Client: The target is the bifunctional adenosylcobalamin biosynthesis protein from Pandoraea.

Target sequence: MSALDLTFVLGGARSGKSAFAERLAGQSGLPVTYVATAAVSDEPEMRARIAHHRASRPAHWRTVEVGRDLTGTLRDVARDGHCVLVDCLPLWLAGWLCPPDDHPDGPASDTQWHGVVESLDRTLESLPGKIVVVSNEIGLGVIPMGSLTRRYVDELGRLNQRVAARAPQVRFVVAGLPMTVKG

Starting minibinder: SMTVIEYVRREFEKLKKENKDDPNVDIVLATADEELDKMDDNDALLLLVIVRLYFKDQAILRQQ

Structure prediction before any mutation:
């Protein structure tokens, strides 16, 4: 039974966290699947553009769009001898808590969202292969003013704690430089 | 074809029209727009999420 190989990459805006995560995935020497979180737009063409338009990524990497079902996507694409790069959790969270106004399902209830987090947490116990996940630290030193923003920031913080607890490696990227937080 | 940054700017213009009665709409969106030029796509999309949440919260406060 293989031990989980998950690196959780955190940073603020403009920290270089995505470039660092891409470098980790590239340096693995493995085939890479990039899991793109594009649920911020309800326009299919724009979602595809968000998922596929990154000039810095190698052209041979496979790209998979994820809407709300990150857990199912991870189970489908993660395998021994393969690297999965998820960029990023905050946009996936936004698809659940802050979907576009005309999204057919609307924002998730607390019960629904907590069940989604539990499902992800269980999935992260045992995924095969190498996994790199990118997220943001938003709540550091900021107090949100309104209830919708507070919910989003609080739930992102809780999600980051759950993923960091599972990940054997955690890196915090600041000014393009990774700091080892764990492993 | 539209870049992610151009998409975010289009969405800021929609928010400006939708929130024309908010006394801070112009300064909030001008500040957010200045940040975009140096952002990667996912940072820009996250900024859009945060700006959308700000205006939804302001709309709730106006109803109270």
């Amino acid at each position: 039974m293989s031990a989980l190989d998950l690196t959780f990459v955190l940073g603020g805006a403009r920290s270089g966290k995505s470039a660092f995560a891409e470098r980790l995935a590239g340096q693995s020497g493995l085939p890479v699947t990039y899991v793109a979180t594009a649920a911020v737009s309800d326009e299919p063409e724009m979602r595809a553009r968000i998922a596929h338009h990154r000039a810095s990524r190698p052209a041979h990497w496979r790209t998979v769009e994820v809407g709300r079902d990150l857990t199912g996507t991870l189970r489908d694409v993660a395998r021994d001898g393969h690297c999965v790069l998820v960029d990023c959790l905050p946009l996936w969270l936004a698809g659940w808590l802050c979907p576009p106004d005309d999204h057919p399902d609307g924002p998730a209830s607390d019960t629904q969202w907590h069940g989604v987090v539990e499902s992800l947490d269980r999935t992260l116990e045992s995924l095969p292969g190498k996994i790199v996940v990118v997220s943001n630290e938003i709540g550091l030193g900021v107090i949100p003013m309104g209830s919708l923003t507070r919910r989003y920031v609080d739930e992102l913080g809780r999600l980051n704690q759950r993923v960091a607890a599972r990940a054997p490696q955690v890196r915090f990227v600041v000014a393009g430089l990774p700091m080892t937080v764990k492993g | 074809s539209m870049t992610v940054i151009e998409y975010v700017r289009r969405e800021f213009e929609k928010l400006k029209k939708e929130n024309k009665d908010d006394p801070n709409v112009d300064i909030v969106l001008a500040t957010a727009d200045e940040e975009l030029d140096k952002m990667d796509d996912n940072d820009a999309l996250l900024l859009l999420v945060i700006v959308r949440l700000y205006f939804k919260d302001q709309a709730i406060l106006r109803q109270q």

Consultant: All structures and outcomes here are computed, not measured by experiment.

Client: How do T3V, Y7N and D40Y alter the interaction? Binder Tyr7 rests against target Ser41 and Met46, while loop residues Thr3 and Asp40 only graze the target.

Consultant: The predicted interaction is essentially unaltered, so the starting design remains the current lead. Asn7 meets target Met46 and Ile50, Val3 meets Arg49 and His53, and Tyr40 finds no lasting partner. Position 7 apparently can do without a ring.

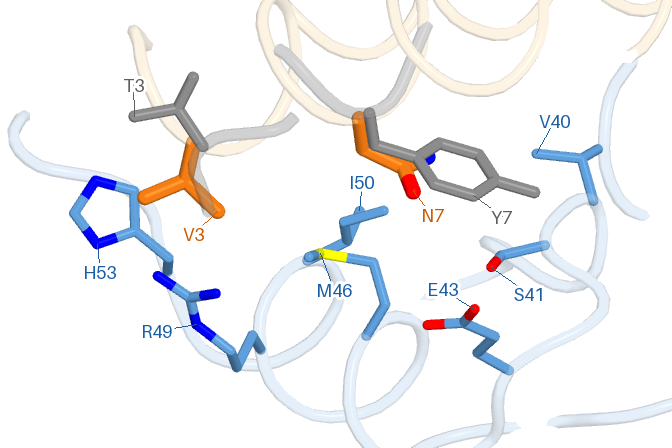
Y7N and T3V near target Met46, Arg49 and Ile50, with old side chains gray, new ones orange and target residues blue. In every panel, a dashed line is a polar contact in that particular model; a bond that most other predictions lack is treated as absent in the text.

Client: Would a Y7F, D40L, D43S variant be preferred? Asp43, in the binder's third helix, touches target Ala13, hydrogen-bonds to Arg14's backbone and forms a salt bridge with Lys17.

Consultant: No, the current lead is predicted to bind far better. Phe7 keeps the ring's contacts and Leu40 stays free, but Ser43 engages only Ala13. Losing aspartate's fit at this polar site is the likeliest cause.

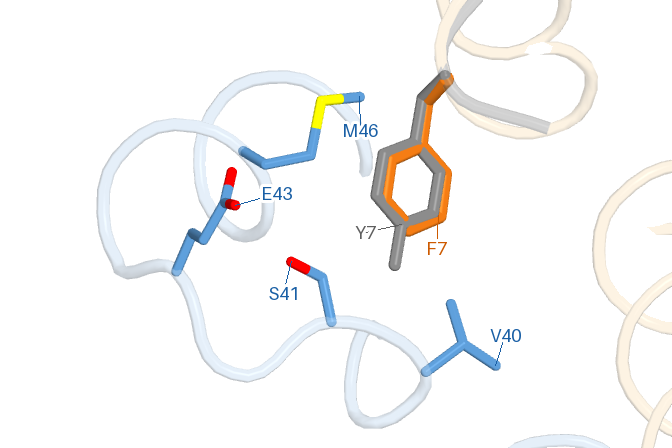
Y7F beside target Ser41 and Met46.

Client: Are K38I and N42D likely to reinforce the interaction? Binder Lys38, in a loop, brushes target Arg14; third-helix Asn42 hydrogen-bonds to target Asp87 and touches Cys88 and Leu91.

Consultant: No, they are predicted to undermine it. Ile38 leans on target Arg14, and Asp42 bonds with Ser18 and Arg54. But Asp42 cannot donate asparagine's hydrogen bonds and probably repels nearby Asp87.

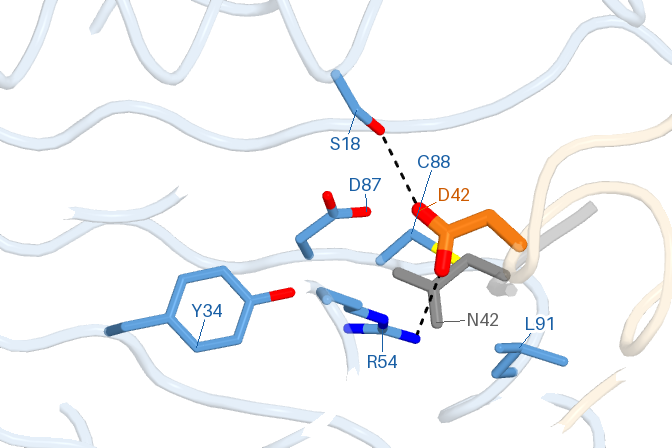
N42D among target Ser18, Arg54 and Asp87.

Client: So if I introduce L46I, R52Q and D57Y in the third helix, does binding go down? Leu46 nestles against target Pro90, Asn136, Ile138 and Tyr152. Arg52 bonds to target Val40's backbone, and Asp57 to that of Ser147, Leu148 and Thr149.

Consultant: Yes, predicted binding drops sharply. Ile46 keeps much of the packing, but Gln52 lets go and Tyr57 merely skims target Leu148. The lost backbone bonds probably matter most.

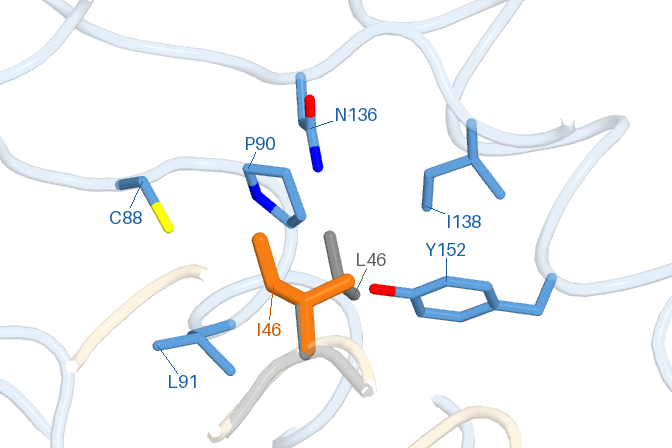
L46I among target Pro90, Leu91, Ile138 and Tyr152.

Client: Suppose E35S, L48I and D57E go in. What happens? Besides Asp57, these affect second-helix Glu35, salt-bridged to target Arg14, and Leu48, which has no regular target partner.

Consultant: Binding is expected to weaken. Ser35 keeps only a backbone bond, Ile48 stays unengaged, and Glu57 no longer bonds to target Thr149. The longer acid may fit poorly, though this round doesn't isolate it.

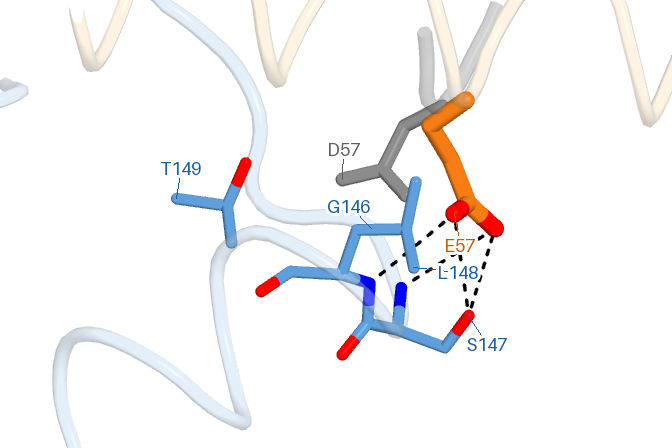
D57E beside target Gly146 through Thr149.

Client: How do D41W and D43E alter things? Binder Asp41 grazes target His53, and Asp43 holds the Lys17 bridge.

Consultant: The modelled interaction is diminished. Trp41 gains packing against target Ile50 and His53, but Glu43 misses Lys17, and binder Asn42 loses its bond to Asp87's backbone. The larger residues may unsettle this polar cluster.

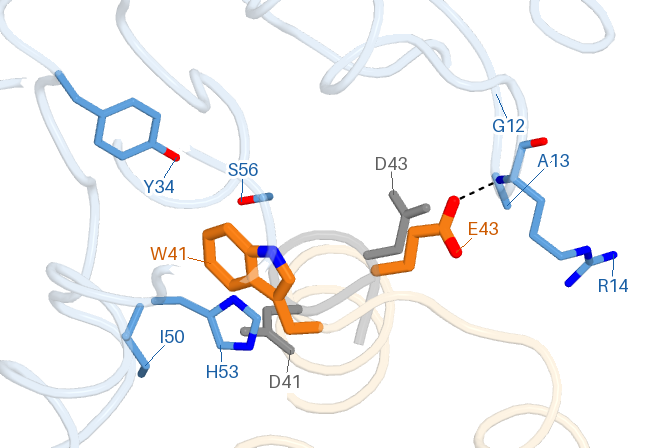
D43E and D41W near target Ala13, Arg14, Ile50 and His53.

Client: Would E35L with D57S be preferred? They replace the acids holding target Arg14 and the Ser147 to Thr149 stretch.

Consultant: No, the prediction strongly favors the current lead. The variant cannot be placed reliably on the target, so contacts offer no explanation.

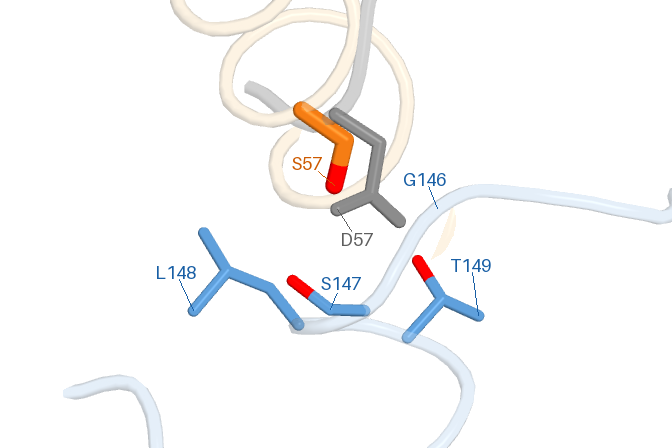
D57S with target Gly146 through Thr149.

Client: Might L53R, D57S and I60V reinforce the interaction? Flanking binder Asp57, Leu53 lies against target Cys98, Leu148, Thr149 and Tyr152, and Ile60 against Leu148.

Consultant: No, it is expected to suffer. The binder shifts, Arg53 retains only Cys98, and Ser57 and Val60 disengage. Lost hydrophobic packing and lost hydrogen bonds could both contribute.

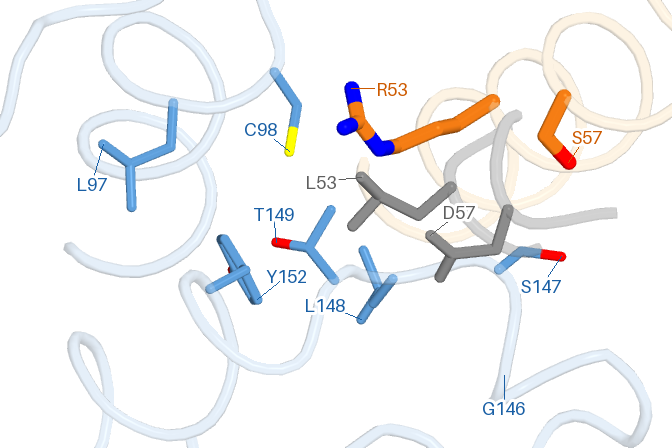
L53R and D57S near target Cys98, Leu148 and Tyr152.

Client: If I introduce S1H and M39Y, does binding go down? In the binder's loops, Ser1 hydrogen-bonds to target Arg49, and Met39 lightly touches Ala13 and Arg14.

Consultant: No, it is predicted to hold steady. His1 gives up the bond, while Tyr39 settles against Ala13 and Arg14. The effects may be small or may cancel.

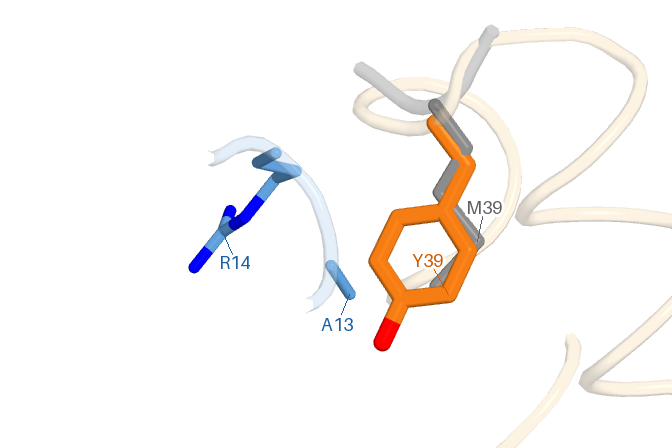
M39Y beside target Ala13 and Arg14.

Client: Suppose the changes are V4T and D57N. First-helix Val4 touches target Ile50, and Asp57 grips the backbone around Leu148. What follows?

Consultant: Computed binding weakens. Thr4 hardly reaches Ile50, and Asn57 just touches target Gly146. Target Ser147 begins a helix, where exposed backbone NH groups suit a carboxylate, so a neutral amide is plausibly a poorer cap.

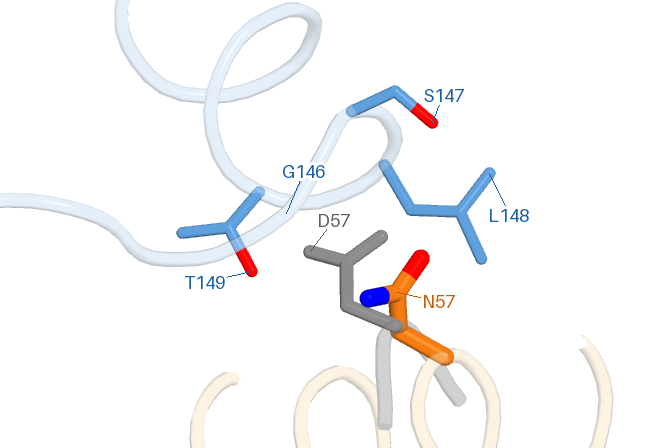
D57N beside target Gly146 through Thr149.

Client: What do S1Y, R10Y and L46I do to the interaction? Binder Ser1 bonds to target Arg49, first-helix Arg10 pairs with target Glu43, and Leu46 occupies the patch around Pro90.

Consultant: They leave it about the same in the prediction. Tyr1 rests on Arg49, Tyr10 loses the salt bridge, and Ile46 contacts target Pro90 and Leu91. That bridge looks dispensable, and round four's drop more likely came from R52Q or D57Y.

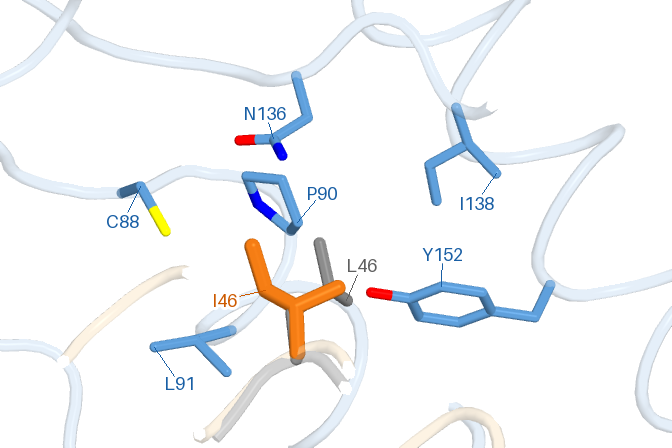
L46I near target Pro90, Leu91 and Asn136.

Client: Would Y7N with D43E be preferred? Binder Tyr7 touches target Ser41 and Met46, and Asp43 holds Arg14 and Lys17.

Consultant: No, the current lead is expected to bind better. Asn7 keeps Met46 and Glu43 keeps Lys17 this time, yet binder Asn42 again loses its bond to target Asp87's backbone. Since Y7N seemed harmless earlier, position 43 probably needs the right length as well as charge.

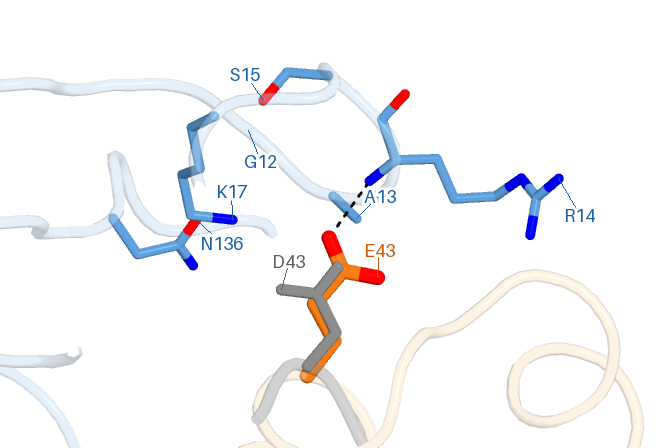
D43E near target Ala13, Arg14 and Lys17.

Client: Are M2F and E35K likely to reinforce the interaction? Met2, in the binder's opening loop, bonds through its backbone to target Arg49, and Glu35 pairs with Arg14.

Consultant: Yes, they are predicted to, and this becomes the current lead. Phe2 lies against target Met46, Arg49, Ile50 and His53, with a backbone bond to His53. Lys35 scarcely reaches Arg14, so the ring's broad packing is the likelier source, though neither change is tested alone.

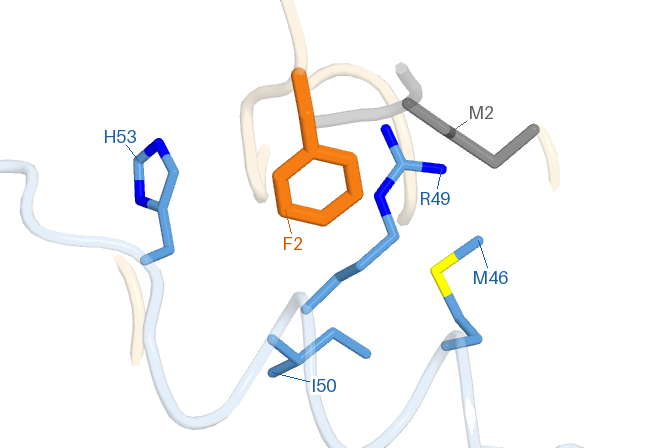
M2F against target Met46, Arg49, Ile50 and His53.

Client: If I add E34R, K35E and K38G to that lead, does binding go down? Second-helix Glu34 has no stable target contact, while Lys35 and Lys38 skim target Arg14.

Consultant: No, predicted binding goes up, making this the current lead. Restored Glu35 regains its backbone bond to Arg14, and binder Met39 now packs there, while Arg34 and Gly38 only brush it. Glycine may help the loop settle, or shedding lysines may ease repulsion; the contributions cannot be separated.

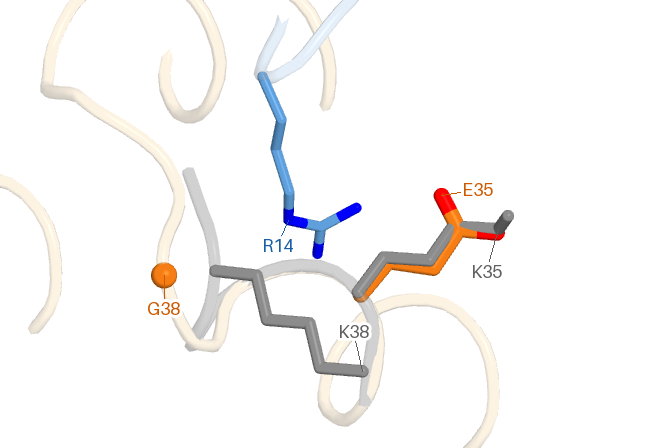
K35E and K38G around target Arg14.

Client: Suppose L36H and M39F are added. What happens? Binder Leu36 grazes target Arg14, and Met39 rests against it.

Consultant: Binding is expected to weaken. His36 loses touch, while Phe39 covers target Ala13 and Arg14. Binder Phe2 and Asn42 each lose a hydrogen bond, hinting at a disturbed fit despite new contacts with target Arg54.

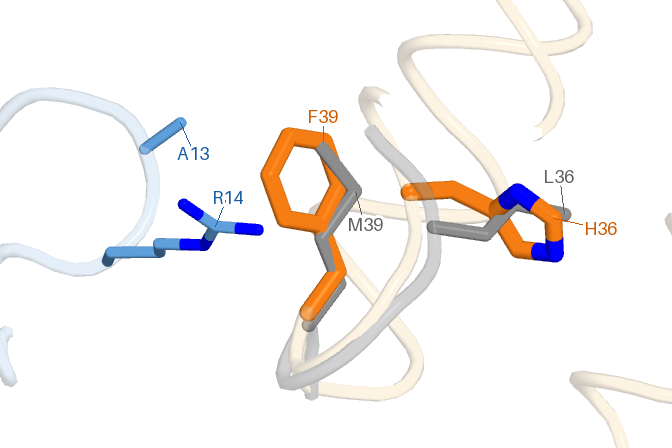
M39F and L36H near target Ala13 and Arg14.

Client: How do L36Q and N42L alter the interaction? Binder Leu36 sits at the edge of target Arg14, and Asn42 now hydrogen-bonds to Tyr34 and Asp87.

Consultant: The predicted interaction is greatly diminished. Gln36 remains peripheral. Leu42 fits against target Asp87, Cys88 and Leu91, but its side chain cannot hydrogen-bond, probably leaving polar partners unsatisfied.

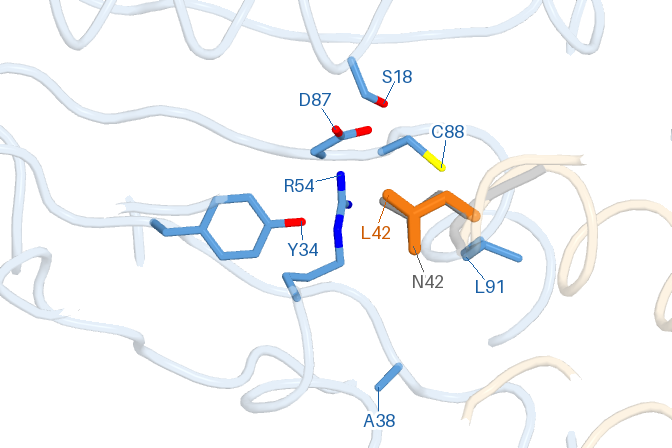
N42L among target Tyr34, Asp87 and Leu91.

Client: Which design comes out best overall?

Consultant: The round fourteen design, carrying M2F, E34R and K38G. It has a confidently modelled interface and is predicted to bind far better than the start.

Final sequence: SFTVIEYVRREFEKLKKENKDDPNVDIVLATADRELDGMDDNDALLLLVIVRLYFKDQAILRQQ

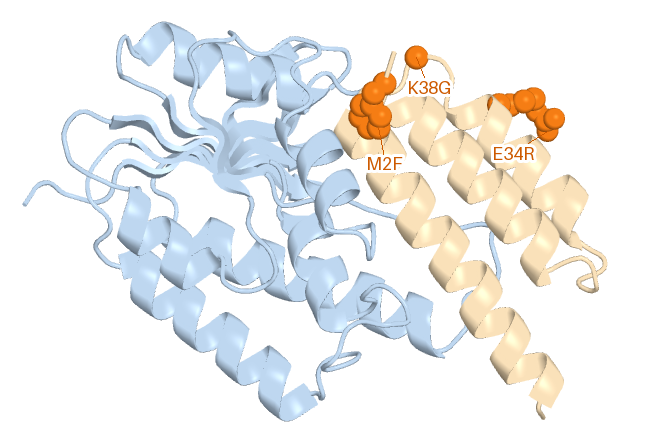
The final complex, with the target pale blue, the binder pale orange and side chains differing from the start as orange spheres.

Client: So what does this target want from a binder?

Consultant: The predictions favor a helix with three short polar anchors: Asn42 for target Tyr34 and Asp87, Asp43 for target Arg14 and Lys17, and Asp57 for the target helix starting at Ser147. Hydrophobic binder residues Leu46, Leu53 and Ile60 should cover target Pro90, Ile138, Leu148 and Tyr152, with isoleucine apparently acceptable at 46.

They also favor aromatic Phe2 against target Met46 to His53, and the combination of Arg34, Glu35 and Gly38 near target Arg14. Binder positions 1, 3, 7, 10 and 40 look tolerant.

Because changes come in groups, individual roles remain inferences. Still, the predictions argue against lengthening or neutralizing either anchoring aspartate, placing an acid or a hydrophobic residue at 42, or putting a charge at 53.